Student: An isoleucine sits on a strand of the target, in the middle of the site, with charged loop residues nearby. What does a nanobody need in order to bind there?

The target is a polymer-forming protein from the Rhizobium/Agrobacterium group: MDQHIGDLIVTDVTIVSRHVTGLTHVKPGGNLIASGGLSGGLKIEAGANAVVSGEVGRNIHNEGNLVLSGNVLGRILGPGSVIKSAEASVSGDDRPLTS

The starting nanobody is: DVQLVESGGGLVQPGGSLRLSCAASGFTVSDYLMGWFRQAPGKEREFIGAIMDYTDDTFYAVSVKGRFTISRDNSKNTLYLQMNSLRPEDTAVYYCAAERTGVLSSPPSYAYWGQGTLVTVSS

A model of the two together, with the target as the first chain:
Amino acid sequence: MDQHIGDLIVTDVTIVSRHVTGLTHVKPGGNLIASGGLSGGLKIEAGANAVVSGEVGRNIHNEGNLVLSGNVLGRILGPGSVIKSAEASVSGDDRPLTS
Amino acid sequence: DVQLVESGGGLVQPGGSLRLSCAASGFTVSDYLMGWFRQAPGKEREFIGAIMDYTDDTFYAVSVKGRFTISRDNSKNTLYLQMNSLRPEDTAVYYCAAERTGVLSSPPSYAYWGQGTLVTVSS
């Protein structure tokens, strides 16, 4: 199965259905729809949007808008908006709720 | 040996409908990420929408959402674009594209493209 080798820069609408090995970087005005894997992590700048139903292999650095229904192996960082579905998971964000 | 051939373009009045076809050979349409783009005179190629490989989920640009529908017929190995409520700003050459690595975007990567079919929306 073919995949995208290296970094991916998103400046408009970009669909990812398979695998990106490098960093996926969504620039202002970019709209990412990713059902595939983002092994190198994801960076979302202010003014950018990402809808992620696949797996993210590292961290998500979010200064824009993220809708997440997939799994993140790292953490979600940054001040951007995050909407997570019930099935989403963030492995690096394992802090317990208040006891 | 991958080929994409668009057809179905023509002149239509505002508010009209048109269905474009993209006949594929050299691959199975459900195995590739496929989509439609358009290019109006003097403008850059614009993303219209896509249909996912393996799942048939669709996604559309805001400018066409609710008016355009992408589908495929695996028995005819063909991708379709149903265009309803057409407007003069929809006038463009329409291209289908197929992408093997699962990344489809406006700045083209190593996608396969058809020759395009002209749609003119004019009173």
């Amino acid at each position: 199965m073919d995949q995208h080798i290296g970094d991916l820069i998103v400046t408009d609408v970009t669909i990812v259905s398979r695998h990106v090995t490098g960093l996926t970087h969504v620039k202002p005005g970019g709209n990412l729809i990713a059902s595939g894997g983002l092994s190198g992590g994801l960076k979302i700048e202010a003014g950018a949007n990402a809808v992620v139903s696949g797996e993210v292999g590292r961290n998500i650095h979010n200064e824009g808008n993220l809708v997440l229904s997939g799994n993140v192996l790292g953490r979600i960082l940054g001040p951007g908006s995050v909407i997570k579905s019930a099935e989403a998971s963030v492995s690096g964000d394992d802090r317990p709720l208040t006891s | 040996d991958v080929q994409l051939v668009e057809s179905g373009g023509g002149l239509v009045q505002p508010g009209g409908s048109l269905r474009l076809s993209c006949a594929a050979s050299g691959f199975t349409v459900s195995d590739y990420l496929m989509g439609w783009f358009r290019q109006a005179p003097g403008k850059e190629r614009e993303f219209i929408g896509a249909i996912m490989d393996y799942t048939d989920d669709t996604f559309y640009a805001v400018s066409v959402k609710g008016r355009f529908t992408i589908s495929r017929d695996n028995s005819k190995n063909t991708l379709y674009l149903q265009m309803n409520s057409l407007r003069p700003e929809d006038t463009a050459v329409y291209y289908c594209a197929a992408e093997r690595t699962g990344v489809l975007s406006s700045p083209p990567s190593y996608a396969y493209w058809g020759q395009g079919t002209l749609v003119t929306v004019s009173s």

Tutor: Every complex here is a computed model, so structures and outcomes alike are predictions, not measurements. Numbering runs sequentially along each chain, without an antibody scheme.

That isoleucine is the target's Ile15, covered by the binder's Leu33, Phe47, Met52 and Phe59. In the binder's CDR3 loop, Gly102 and Leu104 form backbone-to-backbone hydrogen bonds with target Ser17 and Ile15. Salt bridges join binder Asp53 to target Arg18 and binder Arg100 to target Asp2.

Student: The first round puts isoleucine in place of Met52 and tryptophan in place of Phe59, both in the binder's CDR2. What happens?

Tutor: The design is predicted to bind much more tightly and becomes the running best. Trp59 keeps the phenylalanine's contacts with target Ile15 and Ile33 and also reaches Val13. Met52 lay against target Ile15, whereas Ile52 only grazes Ile15, Ser17 and Ser35, and binder Tyr54 loses touch with target Met1. The larger ring plausibly covers the hydrophobic patch better, but neither swap is tested alone.

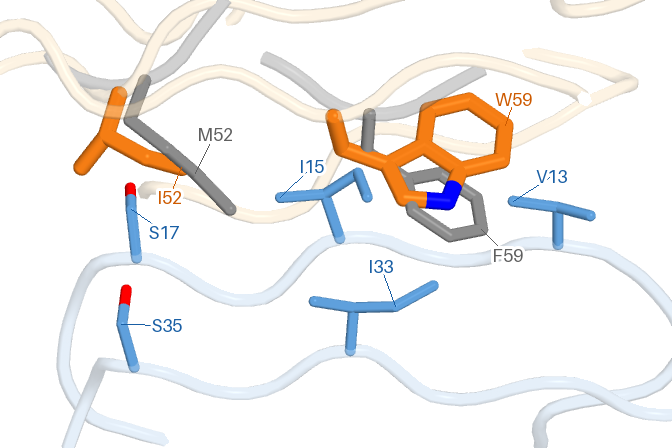
Tryptophan in place of Phe59 and isoleucine in place of Met52 near target Val13, Ile15 and Ile33, with old side chains gray, new ones orange and target residues blue. Dashes in these pictures mark polar contacts in a single prediction; only those that persist from model to model count as bonds in the text.

Student: What about valine in place of Leu33 in CDR1, leucine in place of Trp59, and, in CDR3, glutamate in place of Arg100 and tyrosine in place of Leu104?

Tutor: Predicted binding is much weaker, so the running best stands. No reliable pose emerges, leaving only the old contacts to reason from. The smaller residues may uncover target Ile15, and glutamate would face target Asp2 with a like charge where arginine made a salt bridge.

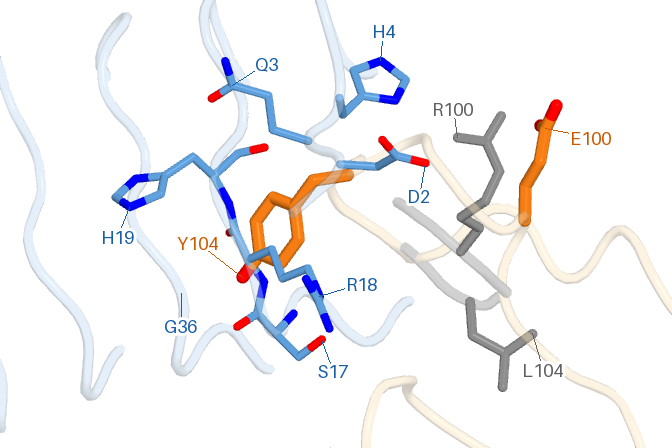
Tyrosine in place of Leu104 and glutamate in place of Arg100, overlaid on the earlier pose near target Asp2, Ser17 and Arg18.

Student: Suppose CDR3 takes leucine in place of Arg100, arginine in place of Thr101, asparagine in place of Leu104 and glycine in place of Ser106.

Tutor: That variant is predicted to bind far more weakly and is dropped. Its placement is uncertain. Leucine cannot pair with the charge of target Asp2, and the contacts of Thr101 with target Gln3 and Ser106 with target Asp12 may suffer too.

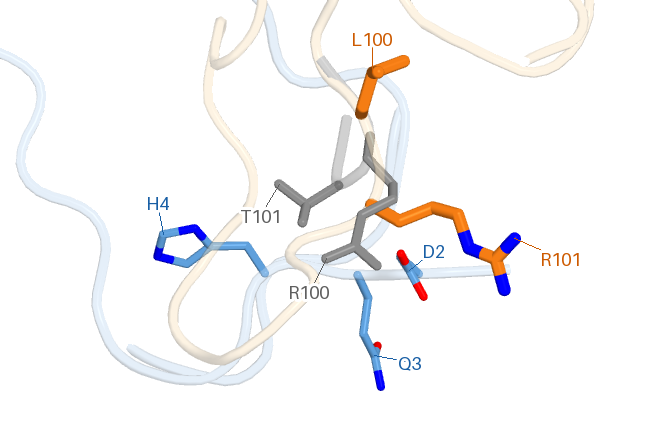
Arginine in place of Thr101 and leucine in place of Arg100, overlaid on the earlier pose near target Asp2, Gln3 and His4.

Student: And serine in place of Leu33, with tyrosine in place of Arg100?

Tutor: This binder is also expected to bind much more weakly, and its position cannot be trusted. A small polar serine probably covers target Ile15 poorly, while tyrosine has no positive charge for target Asp2. Either could be responsible.

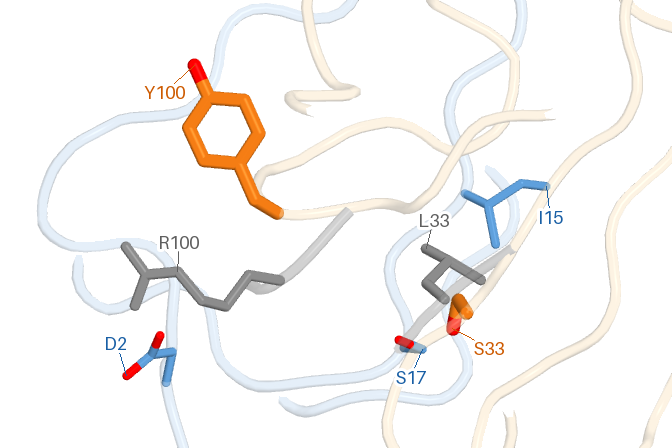
Tyrosine in place of Arg100 and serine in place of Leu33, overlaid on the earlier pose near target Asp2, Ile15 and Ser17.

Student: What does methionine in place of the binder's Leu33 do alone?

Tutor: It is predicted to bind much more weakly. Leucine rests on target Ile15; methionine touches Val16 and Ser17 as well, and binder Val103 gains contact with target Val16. These added contacts don't explain the loss, though a branched, less flexible side chain may fit better here.

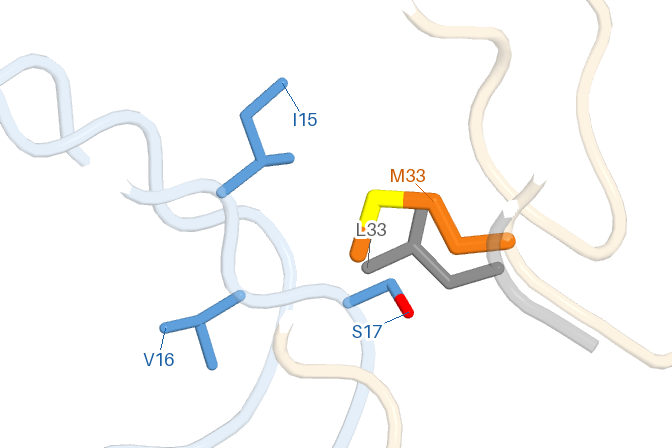
Methionine in place of Leu33, beside target Ile15, Val16 and Ser17.

Student: How about serine in place of Thr101 in CDR3?

Tutor: The prediction is weaker binding. Threonine sits against target Gln3, while serine merely brushes Asp2, Gln3, His4 and Arg18. The missing methyl group probably supplies that packing.

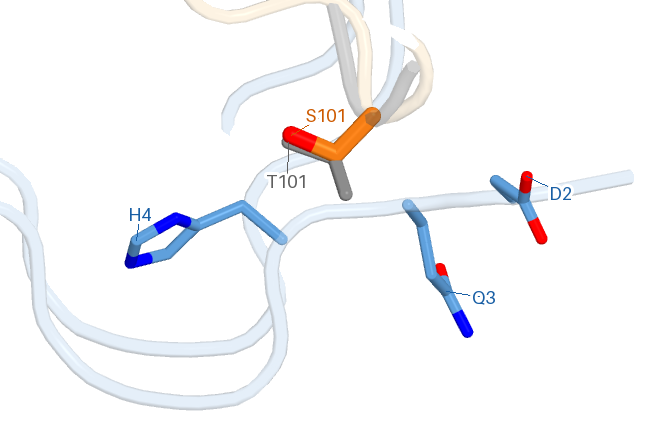
Serine in place of Thr101, near target Asp2, Gln3 and His4.

Student: What if serine in place of Thr101 comes with glutamate in place of Asp53 and asparagine in place of Tyr54 in CDR2, plus glutamate in place of Ser109 in CDR3?

Tutor: Together they are predicted to bind more weakly than the running best. Glu53 preserves the hydrogen bond to target Ser17 and the salt bridge to Arg18, and also leans on that arginine. Asn54 loses the tyrosine's hydrogen bond to the target's Ser17 backbone, Ser101 again sits loosely, and position 109 has no lasting contact either way. The serine swap could account for some of the loss.

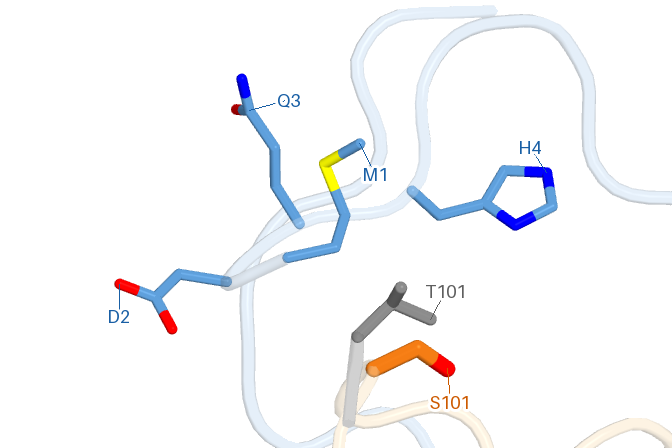
Serine in place of Thr101, with target Met1, Asp2, Gln3 and His4.

Student: Next comes tyrosine in place of Arg100 with threonine in place of Ser105, both in CDR3.

Tutor: Much weaker binding is predicted, with no dependable pose. Tyrosine gives up the charge pairing with target Asp2, and threonine adds bulk where serine meets target Thr14. Their effects cannot be separated.

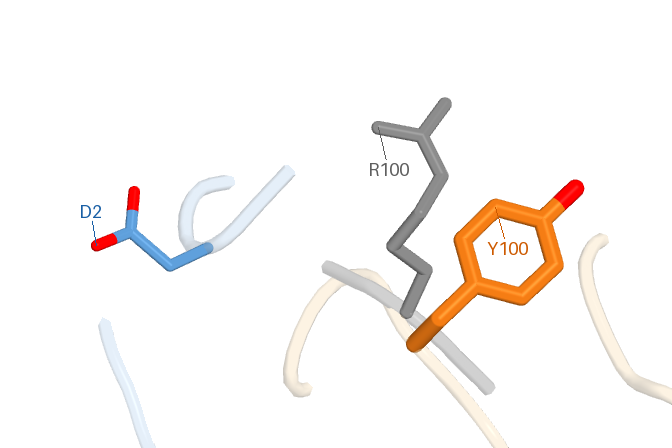
Tyrosine in place of Arg100, with target Asp2.

Student: And asparagine in place of Pro107, further along CDR3?

Tutor: This one is predicted to bind more tightly and becomes the running best. Like proline, asparagine only skims target Asp12, but neighbouring binder Ser106 gains hydrogen bonds to Asp12, including through its backbone. Removing proline's rigid ring may let the loop settle there.

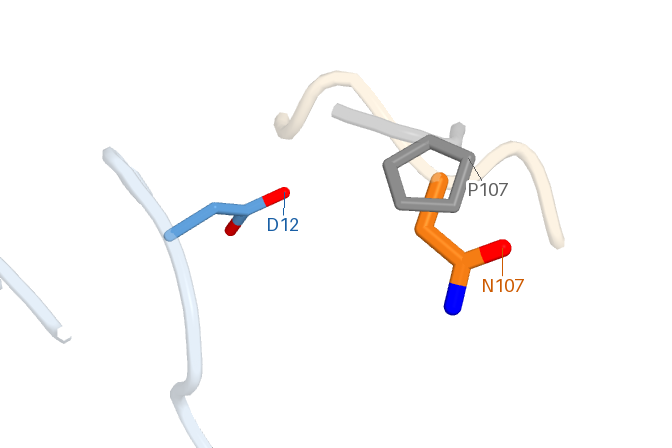
Asparagine in place of Pro107, near target Asp12.

Student: From there, what if the binder takes isoleucine in place of Asp31 in CDR1, leucine in place of Ile52, glycine in place of Ser105 and aspartate in place of Asn107?

Tutor: It is predicted to bind far more weakly and cannot be placed with confidence. In the running best, Asp31's backbone bonds to target Arg18, Ile52 now rests on target Ser17, and Ser105 meets target Thr14. Glycine may loosen the loop, and the new aspartate may repel target Asp12, but both are guesses.

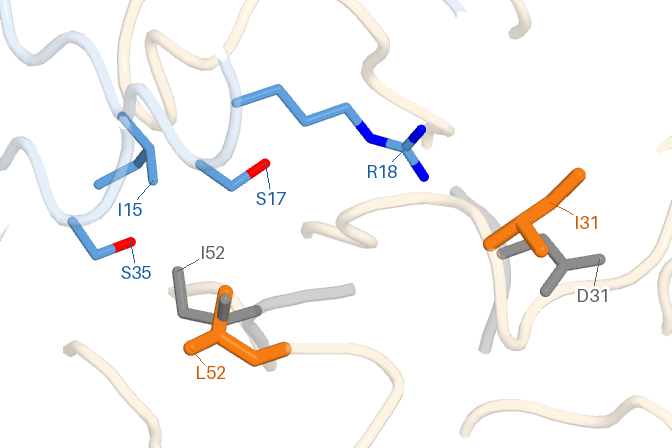
Isoleucine in place of Asp31 and leucine in place of Ile52, overlaid on the earlier pose near target Ile15, Ser17, Arg18 and Ser35.

Student: How does the binder fare with arginine in place of Tyr54, glutamate in place of Arg100, asparagine in place of Leu104 and tyrosine in place of Ser106?

Tutor: Modelled binding is much weaker, and the arrangement is unresolved. The swaps remove the salt bridge partner of target Asp2 and endanger the hydrogen bonds from Tyr54 to target Ser17 and Ser35 and from Ser106 to target Asp12. Leu104 bonds through its backbone, so its side chain's role is unclear.

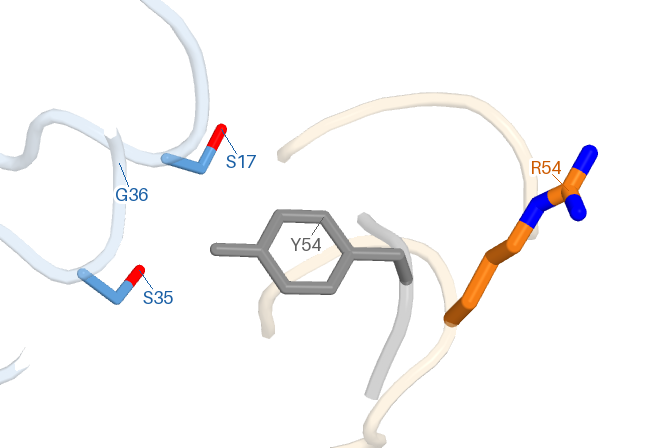
Arginine in place of Tyr54, overlaid on the earlier pose near target Ser17, Ser35 and Gly36.

Student: What of serine in place of Thr55 in CDR2?

Tutor: It is predicted to bind about as tightly, and the running best is unchanged. Neither residue has a lasting contact with the target, which may be why the methyl group matters little.

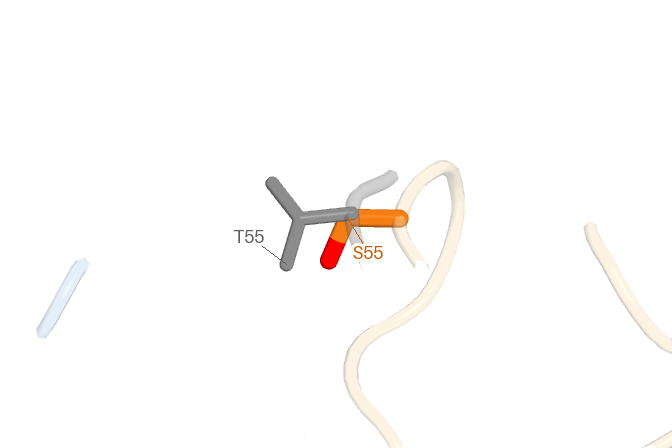
Serine in place of Thr55, with no target residue close enough to draw.

Student: And glutamate in place of the binder's Thr101?

Tutor: The design is expected to bind more weakly. Glutamate keeps the contact with target Gln3 and adds packing and a hydrogen bond with His4, so the contacts don't account for it. Perhaps a long acidic side chain is costly near target Asp2.

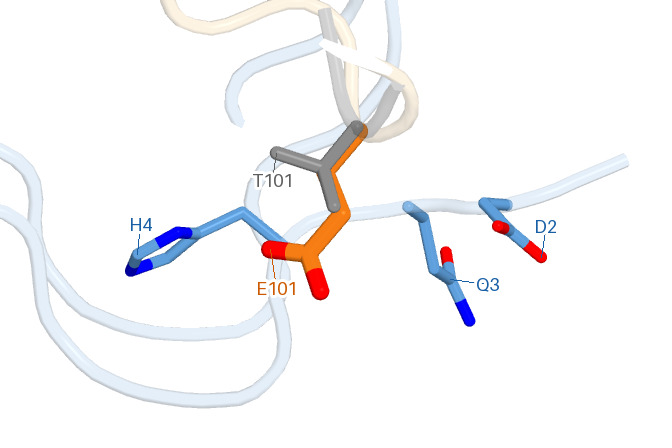
Glutamate in place of Thr101, beside target Asp2, Gln3 and His4.

Student: What follows from phenylalanine in place of the binder's Asn107?

Tutor: Weaker predicted binding, so asparagine stays. The ring presses against target Asp12, which asparagine hardly reaches. A nonpolar ring is probably a poor neighbour for a carboxylate that favors water or hydrogen bonds.

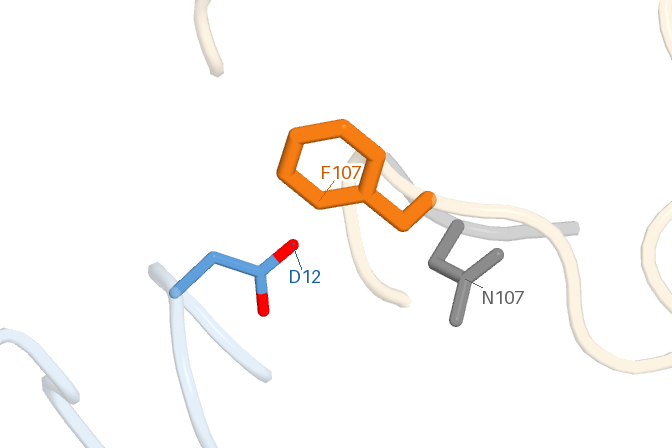
Phenylalanine in place of Asn107, beside target Asp12.

Student: Suppose the binder has proline in place of Asp53 and glycine in place of Thr101.

Tutor: It is predicted to bind much more weakly, and no convincing complex results. Proline cannot reproduce aspartate's hydrogen bond to target Ser17 or its salt bridge to Arg18, and glycine has no side chain to lay against target Gln3. Both losses may contribute.

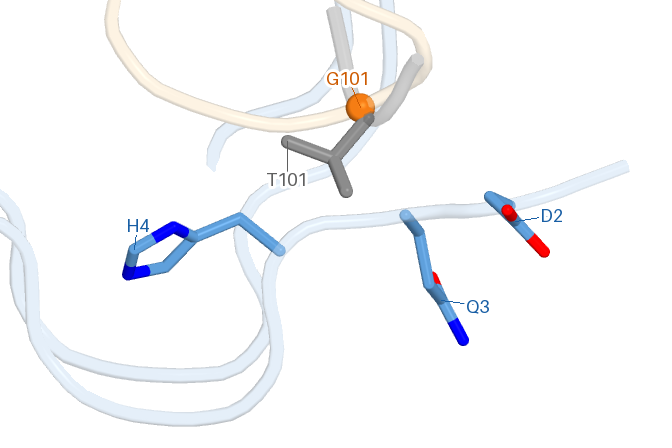
Glycine in place of Thr101, overlaid on the earlier pose near target Asp2, Gln3 and His4.

Student: What about a round with glycine in place of Tyr54 and serine in place of Thr55 in CDR2, plus glutamate in place of Ser109 and histidine in place of Tyr110 in CDR3?

Tutor: That combination is predicted to bind more tightly and becomes the running best. Gly54 gives up the tyrosine's contacts with target Ser17 and Ser35, while the other swapped positions have no stable target contact before or after. Binder Ser106 gains packing against target Asp12, but the contacts don't clearly explain the improvement. Ser55 alone makes little difference, and no single swap can take the credit.

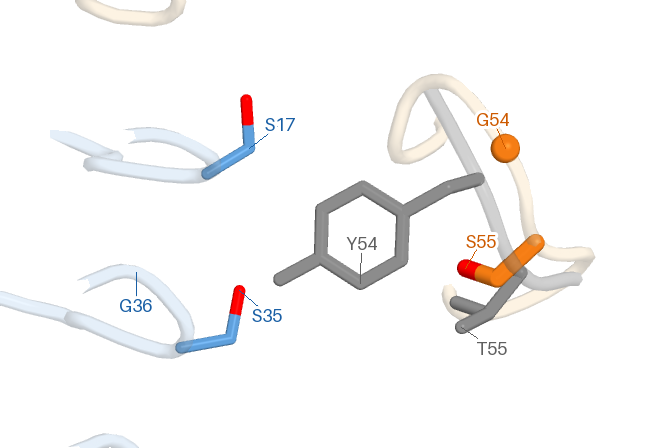
Glycine in place of Tyr54 and serine in place of Thr55, near target Ser17, Ser35 and Gly36.

Student: Which design is best overall?

Tutor: That one, carrying Ile52, Gly54, Ser55, Trp59, Asn107, Glu109 and His110. It is predicted to bind much more tightly than the start, with a confidently modelled interface.

Its sequence is: DVQLVESGGGLVQPGGSLRLSCAASGFTVSDYLMGWFRQAPGKEREFIGAIIDGSDDTWYAVSVKGRFTISRDNSKNTLYLQMNSLRPEDTAVYYCAAERTGVLSSNPEHAYWGQGTLVTVSS

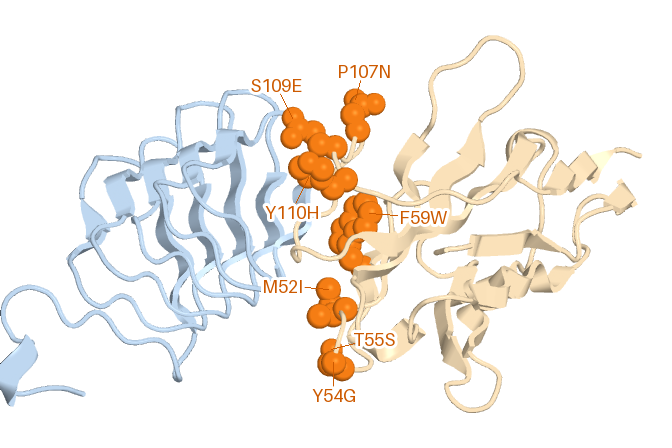
The whole final complex, with the target pale blue, the binder pale orange and side chains that differ from the start as orange spheres.

Student: So what does this target want from a binder?

Tutor: The predictions favor hydrophobic cover over target Val13, Ile15 and Ile33, supplied by binder Leu33, framework Phe47 and Trp59. Around that, they favor complementary charges: binder Asp53 for target Arg18 and binder Arg100 for target Asp2, though neither is swapped alone.

CDR3 pairs its backbone with the target through Gly102 and Leu104, while Val103 rests on target His4 and Leu8. The favored loop has a compact threonine against target Gln3 and small serines against target Thr14 and Asp12, followed by asparagine at 107.

The predictions argue against methionine at binder position 33, serine or glutamate at 101, phenylalanine at 107, and combinations that strip away a salt bridge. Extra contact is no guarantee of tighter predicted binding.